# Mutating a nanobody against a bacterial nucleotidyltransferase domain protein

The target is a bacterial protein containing a polymerase beta nucleotidyltransferase domain.

Target sequence: MEDKKLKSFCKKNNIELLVLFGSYVSGKVQPESDIDIAIKLKRSSEISKLDLIYKLDDLFNGKNIDLVNLTKDTDPLLLYEVFFSGKLLYEEYSGLFGKEKLKAWKLYIDSEKFRAVQRKYLKEFVERVYNVL

Starting nanobody sequence: QVQLQESGGGLVQAGGSLRLSCAASGYTSGIEIMGWYRQAPGKEREFVAAIEYGGITDYADSVKGRFTISRDNAKNTVYLQMNSLKPEDTAVYYCAAAVRIGGSYKIYWGQGTQVTVSS

Predicted complex (target, then binder):
């Protein structure tokens, strides 16, 4: 198990949360599936996304990494997926994951009206494009 | 299926207190969050408070310091202690729960309980 390596990696790279999500958590993994990883940084890192992916690739035995950096501007649906379907691998302090989960839940509920309007607009837009083509 | 039943609503004078309860029944092993929303006449439903399974809480700014959410995991019940009530707290209070079912989450709502704060 890589818990000790993972902790050292997160501390070194100013990562306060690291969450595994997507197909690896759902159990629908295929041999070439990407590992979906969400992180939350303490501060803006000078380390590029590609740099982190490179380092994470080594940590996860060379499997392909799809990295998501969580910020205050992250889509509410993605936040909901990460925190409600994801598996916590690292949190810097106790309770951080729970706190972010509550935020994600609130945003998901509060954004429902907006998401319903978007679905309707996209359906109508596709129908208009289909009729023009 | 999860059913949520609110209780404890009523009429109270400004400055008073009420304690709301929301009992969950059915498939309760998957409940990860329980919380409260409220809706006043002519207004949109708004967040009040929530508590996740591990005990972490969150509150709307308008109720911080006056309302306290707590839970009893053995009874699958969440409580909202509402102190220093104001007329603007008048609303229907809805219990909500986030429930993990298989590989997905569902949000369940109670039918609501009326809270009326008279001036």
């Amino acid at each position: 198990m890589e818990d000790k390596k993972l902790k050292s990696f997160c501390k070194k790279n100013n990562i306060e949360l690291l969450v595994l999500f997507g197909s690896y958590v759902s159990g629908k993994v295929q041999p070439e599936s990407d590992i979906d990883i969400a992180i939350k940084l303490k501060r803006s890192s000078e380390i590029s996304k590609l740099d982190l992916i490179y380092k994470l690739d080594d940590l996860f035995n060379g499997k392909n990494i799809d990295l998501v950096n969580l910020t205050k501007d992250t889509d509410p649906l993605l936040l909901y997926e990460v925190f409600f379907s994801g598996k916590l691998l690292y949190e810097e302090y106790s309770g951080l994951f729970g706190k972010e989960k509550l935020k994600a839940w609130k945003l998901y509920i509060d954004s429902e009206k907006f998401r319903a309007v978007q679905r309707k607009y996209l359906k109508e837009f596709v129908e208009r494009v289909y009729n023009v083509l | 299926q999860v059913q949520l039943q609110e209780s404890g609503g009523g009429l109270v004078q400004a400055g008073g207190s009420l304690r709301l309860s929301c009992a969950a029944s059915g498939y309760t092993s998957g409940i990860e969050i329980m919380g409260w929303y409220r809706q006043a006449p002519g207004k949109e439903r708004e967040f009040v408070a929530a508590i996740e399974y591990g005990g972490i809480t969150d509150y709307a700014d308008s109720v911080k310091g006056r309302f306290t959410i707590s839970r009893d995991n053995a009874k699958n019940t969440v409580y909202l202690q509402m102190n220093s009530l104001k007329p603007e707290d008048t609303a229907v209070y809805y219990c909500a729960a986030a429930v993990r079912i298989g590989g997905s989450y569902k949000i369940y709502w109670g039918q609501g309980t009326q809270v009326t704060v008279s001036s």

The site was a largely helical surface where the target's hydrophobic Y80, F84, L102, W105, Y108 and I109 lay among the lysines K99, K101, K103, K106 and K113. Numbering is sequential along each chain and follows no antibody scheme. All structures and outcomes here are computed, and real binding may differ.

Each design was built on and compared with the current lead, initially the starting nanobody.

## I33L/D58E/G103D

Binder I33 in CDR1 rested against target F84, K101, L102 and W105. D58 in CDR2 met target L102, and G103 in CDR3 grazed target S85. Together, the mutations were predicted to diminish binding sharply and were dropped. The binder could not be placed reliably, leaving no contacts to explain the loss.

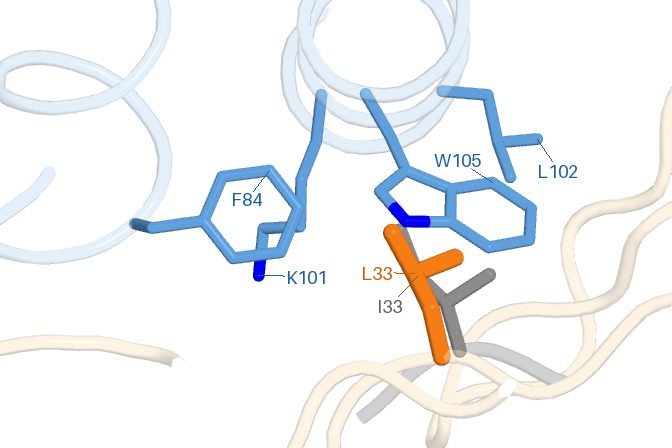
Binder I33L with target F84, K101, L102 and W105, showing the old side chain in gray, the new in orange and target residues in blue. In every panel, a dashed line is a polar contact in that particular model; a bond that most other predictions lack is treated as absent in the text.

## E52F/G103H

Binder E52 in CDR2 lay against target G98 and L102, while G103 skimmed target S85. Predicted binding fell steeply, so the current lead stayed. No dependable pose emerged. Both mutations added rings, which may have been hard to accommodate.

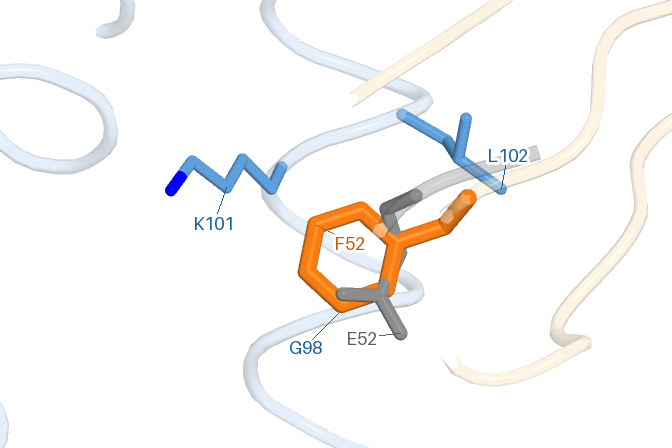
Binder E52F beside target G98, K101 and L102.

## I33Q/A50L

Binder I33 and the CDR2 residue A50 both touched target W105, with I33 also reaching target F84, K101 and L102. This pair was predicted to diminish binding greatly and was discarded. The pose was uncertain, but a polar glutamine may suit that hydrophobic patch poorly, and leucine needs more room than alanine.

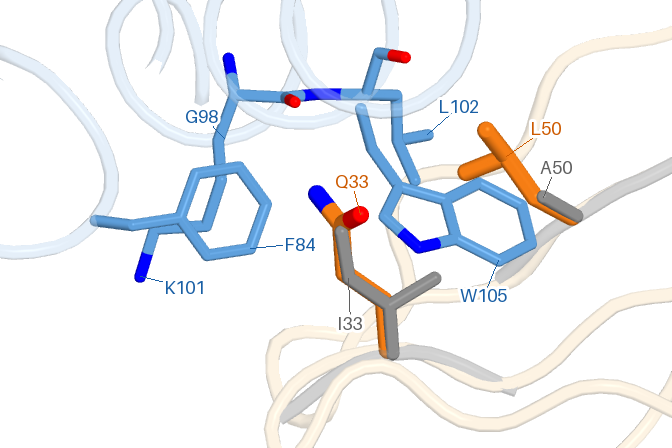
Binder I33Q/A50L overlaid on the earlier pose, with target F84, G98, K101, L102 and W105.

## I33F/A50K/Y105R

The same binder neighbors of target W105 changed along with Y105 in CDR3, which contacted target Y80 and F84 and hydrogen-bonded to the latter's backbone. A large predicted loss of binding ruled the design out. No reliable contacts were available, though the added positive charge may have been unwelcome near the target's lysines.

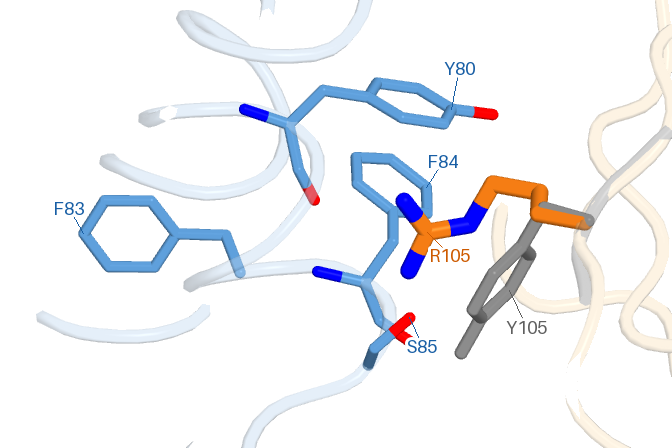
Binder Y105R overlaid on the earlier pose, with target Y80, F83, F84 and S85.

## K106A

Binder K106 in CDR3 had no persistent contact with the target. Its mutation to alanine was predicted to boost binding, and this design became the current lead. Alanine made no lasting contact either, so contacts do not explain the gain. Removing a positive charge may have eased longer-range repulsion from the lysine-rich site.

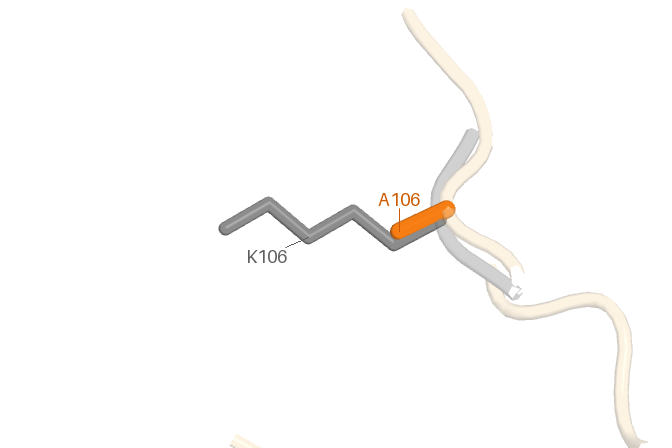
Binder K106A, with no target residue near enough to draw.

## D58W/Y105N

In the current lead, binder D58 only brushed target L102, and binder Y105 leaned on target Y80 and F84. The pair brought a predicted boost in binding and was carried forward.

Binder W58 spread across target K99, L102, K103 and K106, while N105 still met target Y80 and F84. Binder T57 gained a backbone hydrogen bond to target K99. Tryptophan can cover both a leucine and the hydrocarbon stems of lysines, which plausibly helped, although neither mutation was tested alone.

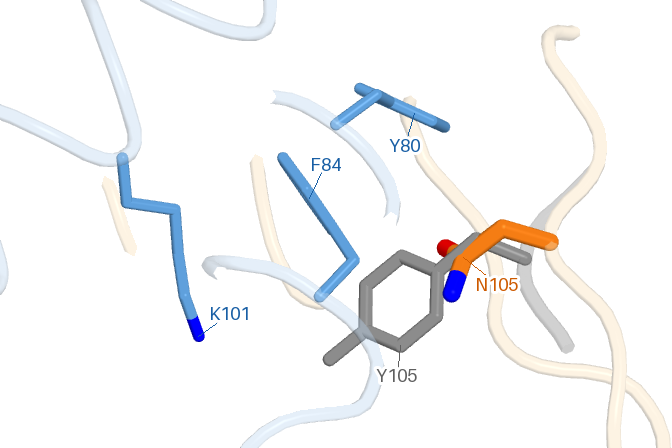
Binder Y105N with target Y80, F84 and K101.

## T28I/S29F/A106D

Binder T28 and S29 in CDR1 and A106 in CDR3 all lacked stable target contacts. Mutating them was predicted to boost binding, making this the current lead.

The new residues also stayed off the target, but contacts shifted elsewhere. Binder F47 reached target W105, I56 met target L102, and N105 formed a backbone hydrogen bond to target Y80. Binder T57 and W58 lost their links to target K99, and A98 left target W105. The benefit may have been indirect, through loop shape or added negative charge.

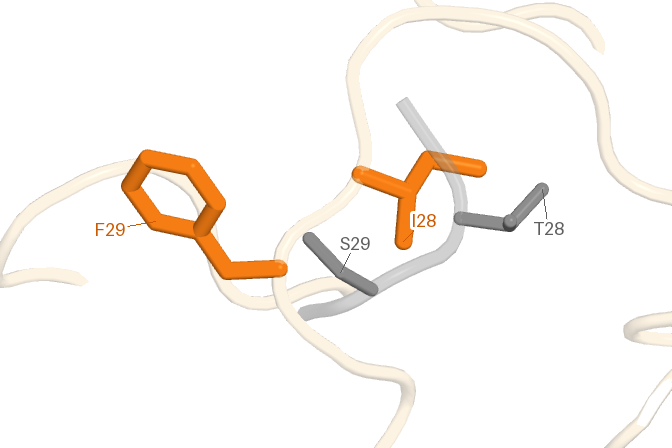
Binder T28I/S29F, with no target residue near enough to draw.

## I33L/A50S/I56F

Binder I33 and A50 adjoined target W105, while I56 in CDR2 lay along target G95, G98, K99 and L102. The mutations were predicted to diminish binding severely and were not kept.

The nanobody adopted a different pose. Its L33 met target K49 and L50, its S50 touched target L50 and hydrogen-bonded to target S48, and its F56 grazed target S45. The move suggests that the altered surface no longer matched the original site.

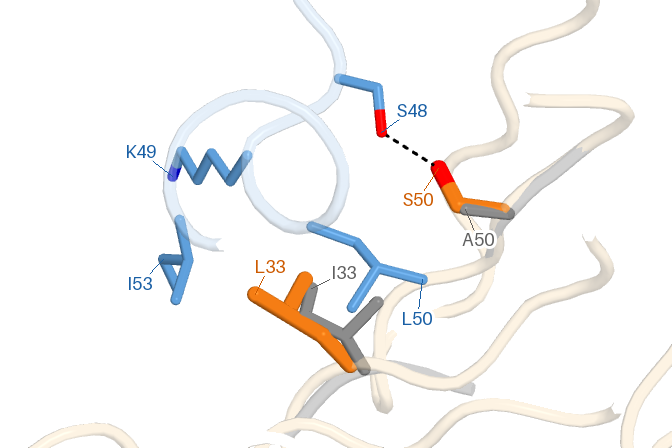
Binder I33L/A50S near target S48, K49, L50 and I53, with the earlier binder overlaid on this design's pose.

## E32I/A98L

Binder E32 in CDR1 formed a salt bridge with target K101 and, like A98 in CDR3, touched target F84. Binding was predicted to diminish, leaving the current lead in place.

Binder I32 had no steady partner, whereas L98 reached target Y80, F84 and W105. Binder E52 took up a salt bridge with target K101, but F47, I56 and I107 each lost hydrophobic contact. The leucine's wider reach apparently did not offset losses elsewhere.

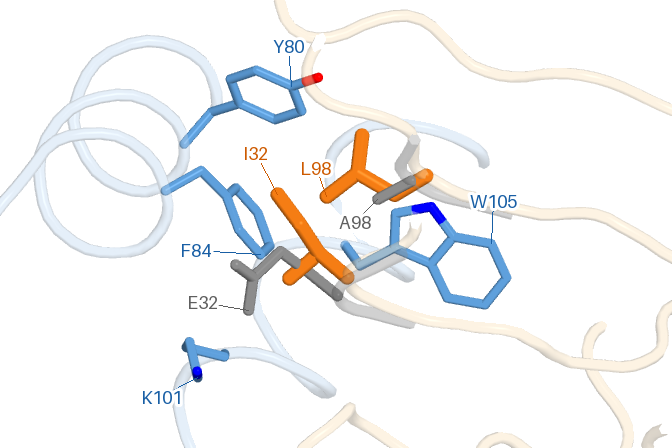
Binder E32I/A98L with target Y80, F84, K101 and W105.

## A50I/W58Y

Binder A50 sat against target W105, and W58 covered target L102, K103 and K106. The result was a steep drop in predicted binding, and neither mutation was retained. With no trustworthy pose, crowding by isoleucine and reduced coverage by tyrosine remain only possibilities.

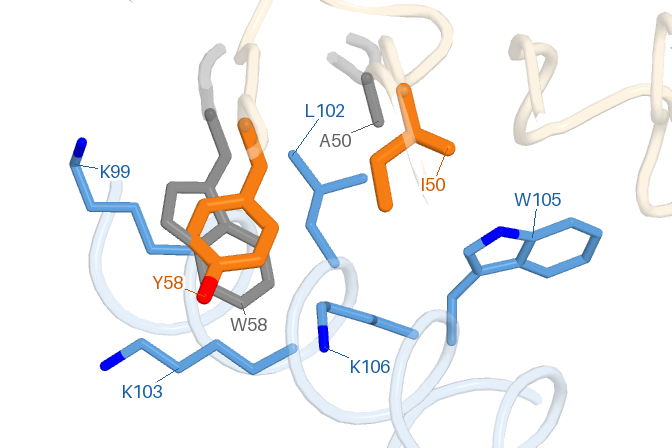
Binder A50I/W58Y with target K99, L102, K103, W105 and K106.

## E52N/W58D/A98L

Binder E52 touched target G98 and L102, W58 spanned target L102, K103 and K106, and A98 met target F84. The combination was predicted to diminish binding greatly and was set aside.

Binder N52 retained only target L102, and D58 scarcely reached target K106. Binder L98 again contacted target Y80, F84 and W105, while F47 again lost target W105. Giving up the broad tryptophan surface probably contributed.

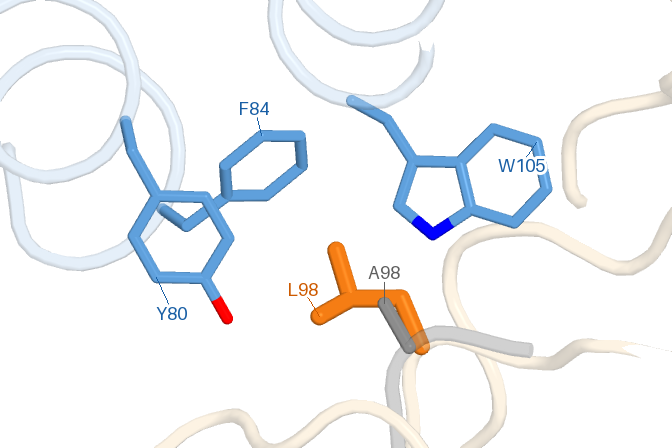
Binder A98L with target Y80, F84 and W105.

## I56T/W58Y

Binder I56 and W58 together covered the target stretch from G95 to K106, both touching L102. Predicted binding was much diminished, and the current lead stood. The binder's placement was unresolved, but both replacements offered less hydrophobic surface, which may have loosened the fit of CDR2.

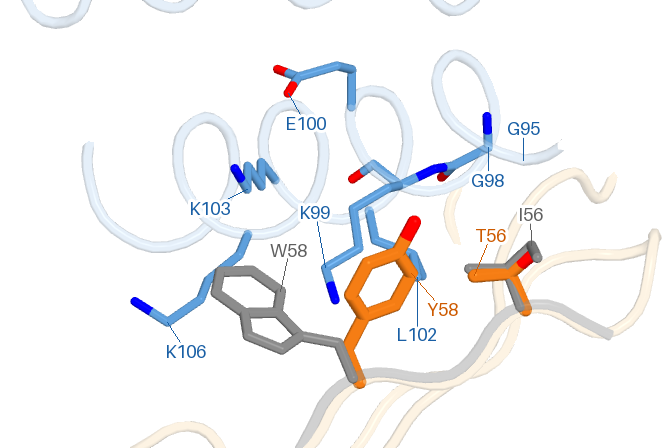
Binder I56T/W58Y overlaid on the earlier pose, with target residues including G98, K99, L102, K103 and K106.

## I33L/G35A

In CDR1, binder I33 contacted target F84, K101, L102 and W105, and G35 lightly touched target W105. These mutations were predicted to diminish binding sharply and were rejected.

Binder L33 kept the hydrophobic partners but lost target K101. Binder A35, A98 and I107 now pressed on target W105, while F47 and A50 lost touch with it. Binder Y37 also lost its hydrogen bond to target D110. Even small shape changes seem able to disturb the fit around this tryptophan.

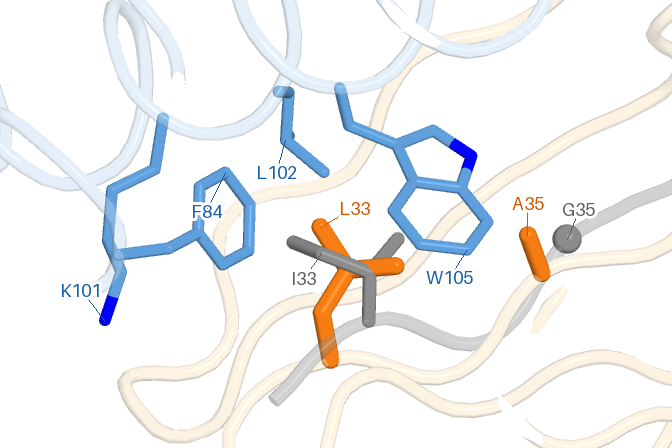
Binder I33L/G35A with target F84, K101, L102 and W105.

## T57N/N105Y/I107V

Binder T57 in CDR2 grazed target L102. In CDR3, N105 touched and hydrogen-bonded to target Y80 and F84, and I107 met target Y80, Y108 and I109. Predicted binding was essentially unchanged, so the current lead was retained.

Binder N57 gained a backbone hydrogen bond to target K99. Binder Y105 kept the backbone bond to target Y80 and contact with F84, but lost the bond to F84, and V107 no longer reached target Y80. Gains and losses may have balanced.

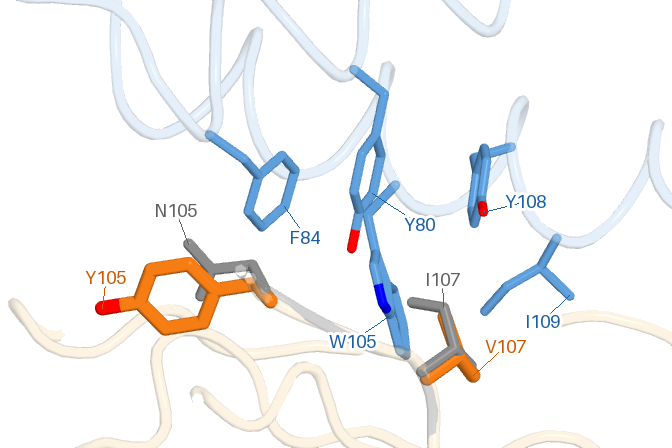
Binder N105Y/I107V with target Y80, F84, W105, Y108 and I109.

## I33A/I51L

Binder I33 nestled among target F84, K101, L102 and W105, whereas I51 in CDR2 only skimmed target L102. The pair was predicted to diminish binding heavily and was dropped. The pose changed, leaving binder A33 brushing target L50 and binder L51 without a stable partner. Shortening I33 may have removed an anchor for the original pose.

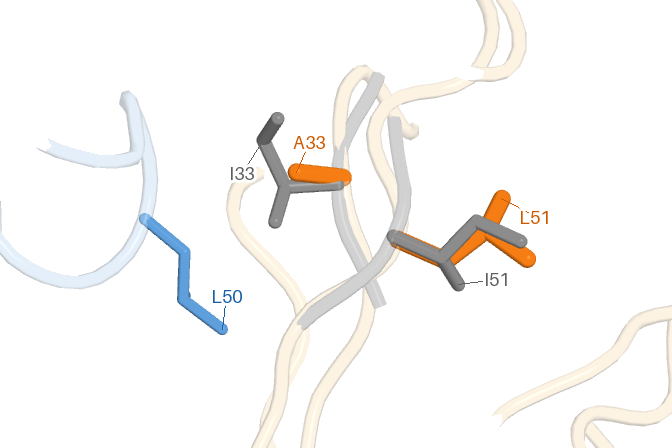
Binder I33A/I51L near target L50, with the earlier binder overlaid on this design's pose.

## T28I/S29F/D58W/Y105N/K106D

The best design overall combined these mutations, with binder position 106 passing through alanine. Its modelled interface was confident, and it was predicted to bind far better than the starting nanobody.

Final sequence: QVQLQESGGGLVQAGGSLRLSCAASGYIFGIEIMGWYRQAPGKEREFVAAIEYGGITWYADSVKGRFTISRDNAKNTVYLQMNSLKPEDTAVYYCAAAVRIGGSNDIYWGQGTQVTVSS

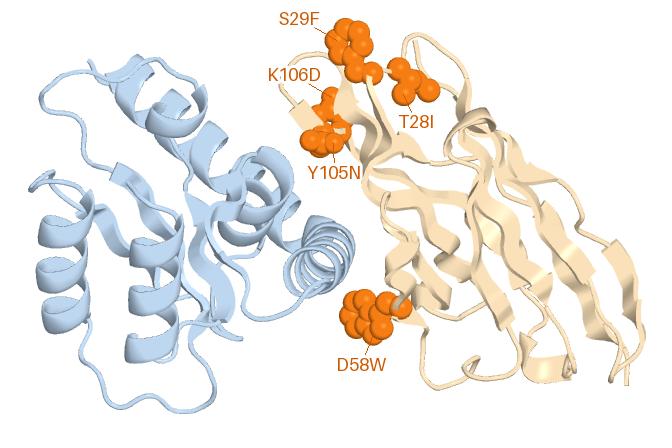
The final complex, with the target in pale blue, the binder in pale orange and side chains that differ from the start as orange spheres.

## What this target wants from a binder

The predictions favor a close hydrophobic fit around target W105, provided by binder I33, small alanines at 50 and 96, and aromatic framework residues Y37 and F47. Every design that changed I33 or A50 fared far worse, although each carried other mutations too.

Along target L102 and its neighboring lysines, they favor keeping binder E52, a branched hydrophobic I56 and a broad aromatic W58. Hydrophobic binder I107 and W109 covered target I109, while binder position 105 accepted asparagine or tyrosine against target F84. The favored polar links were salt bridges from binder E32 and E44 to target K101 and K113, respectively, and a hydrogen bond from binder Y37 to target D110.

Outside the contact surface, the predictions favor removing the binder's lysine at 106, the only change tested alone. Aspartate there was favored together with hydrophobic residues at 28 and 29. With the caution that grouped mutations share responsibility, the predictions argue against adding positive charge, enlarging binder positions 35, 50, 98 or 103, and shrinking W58.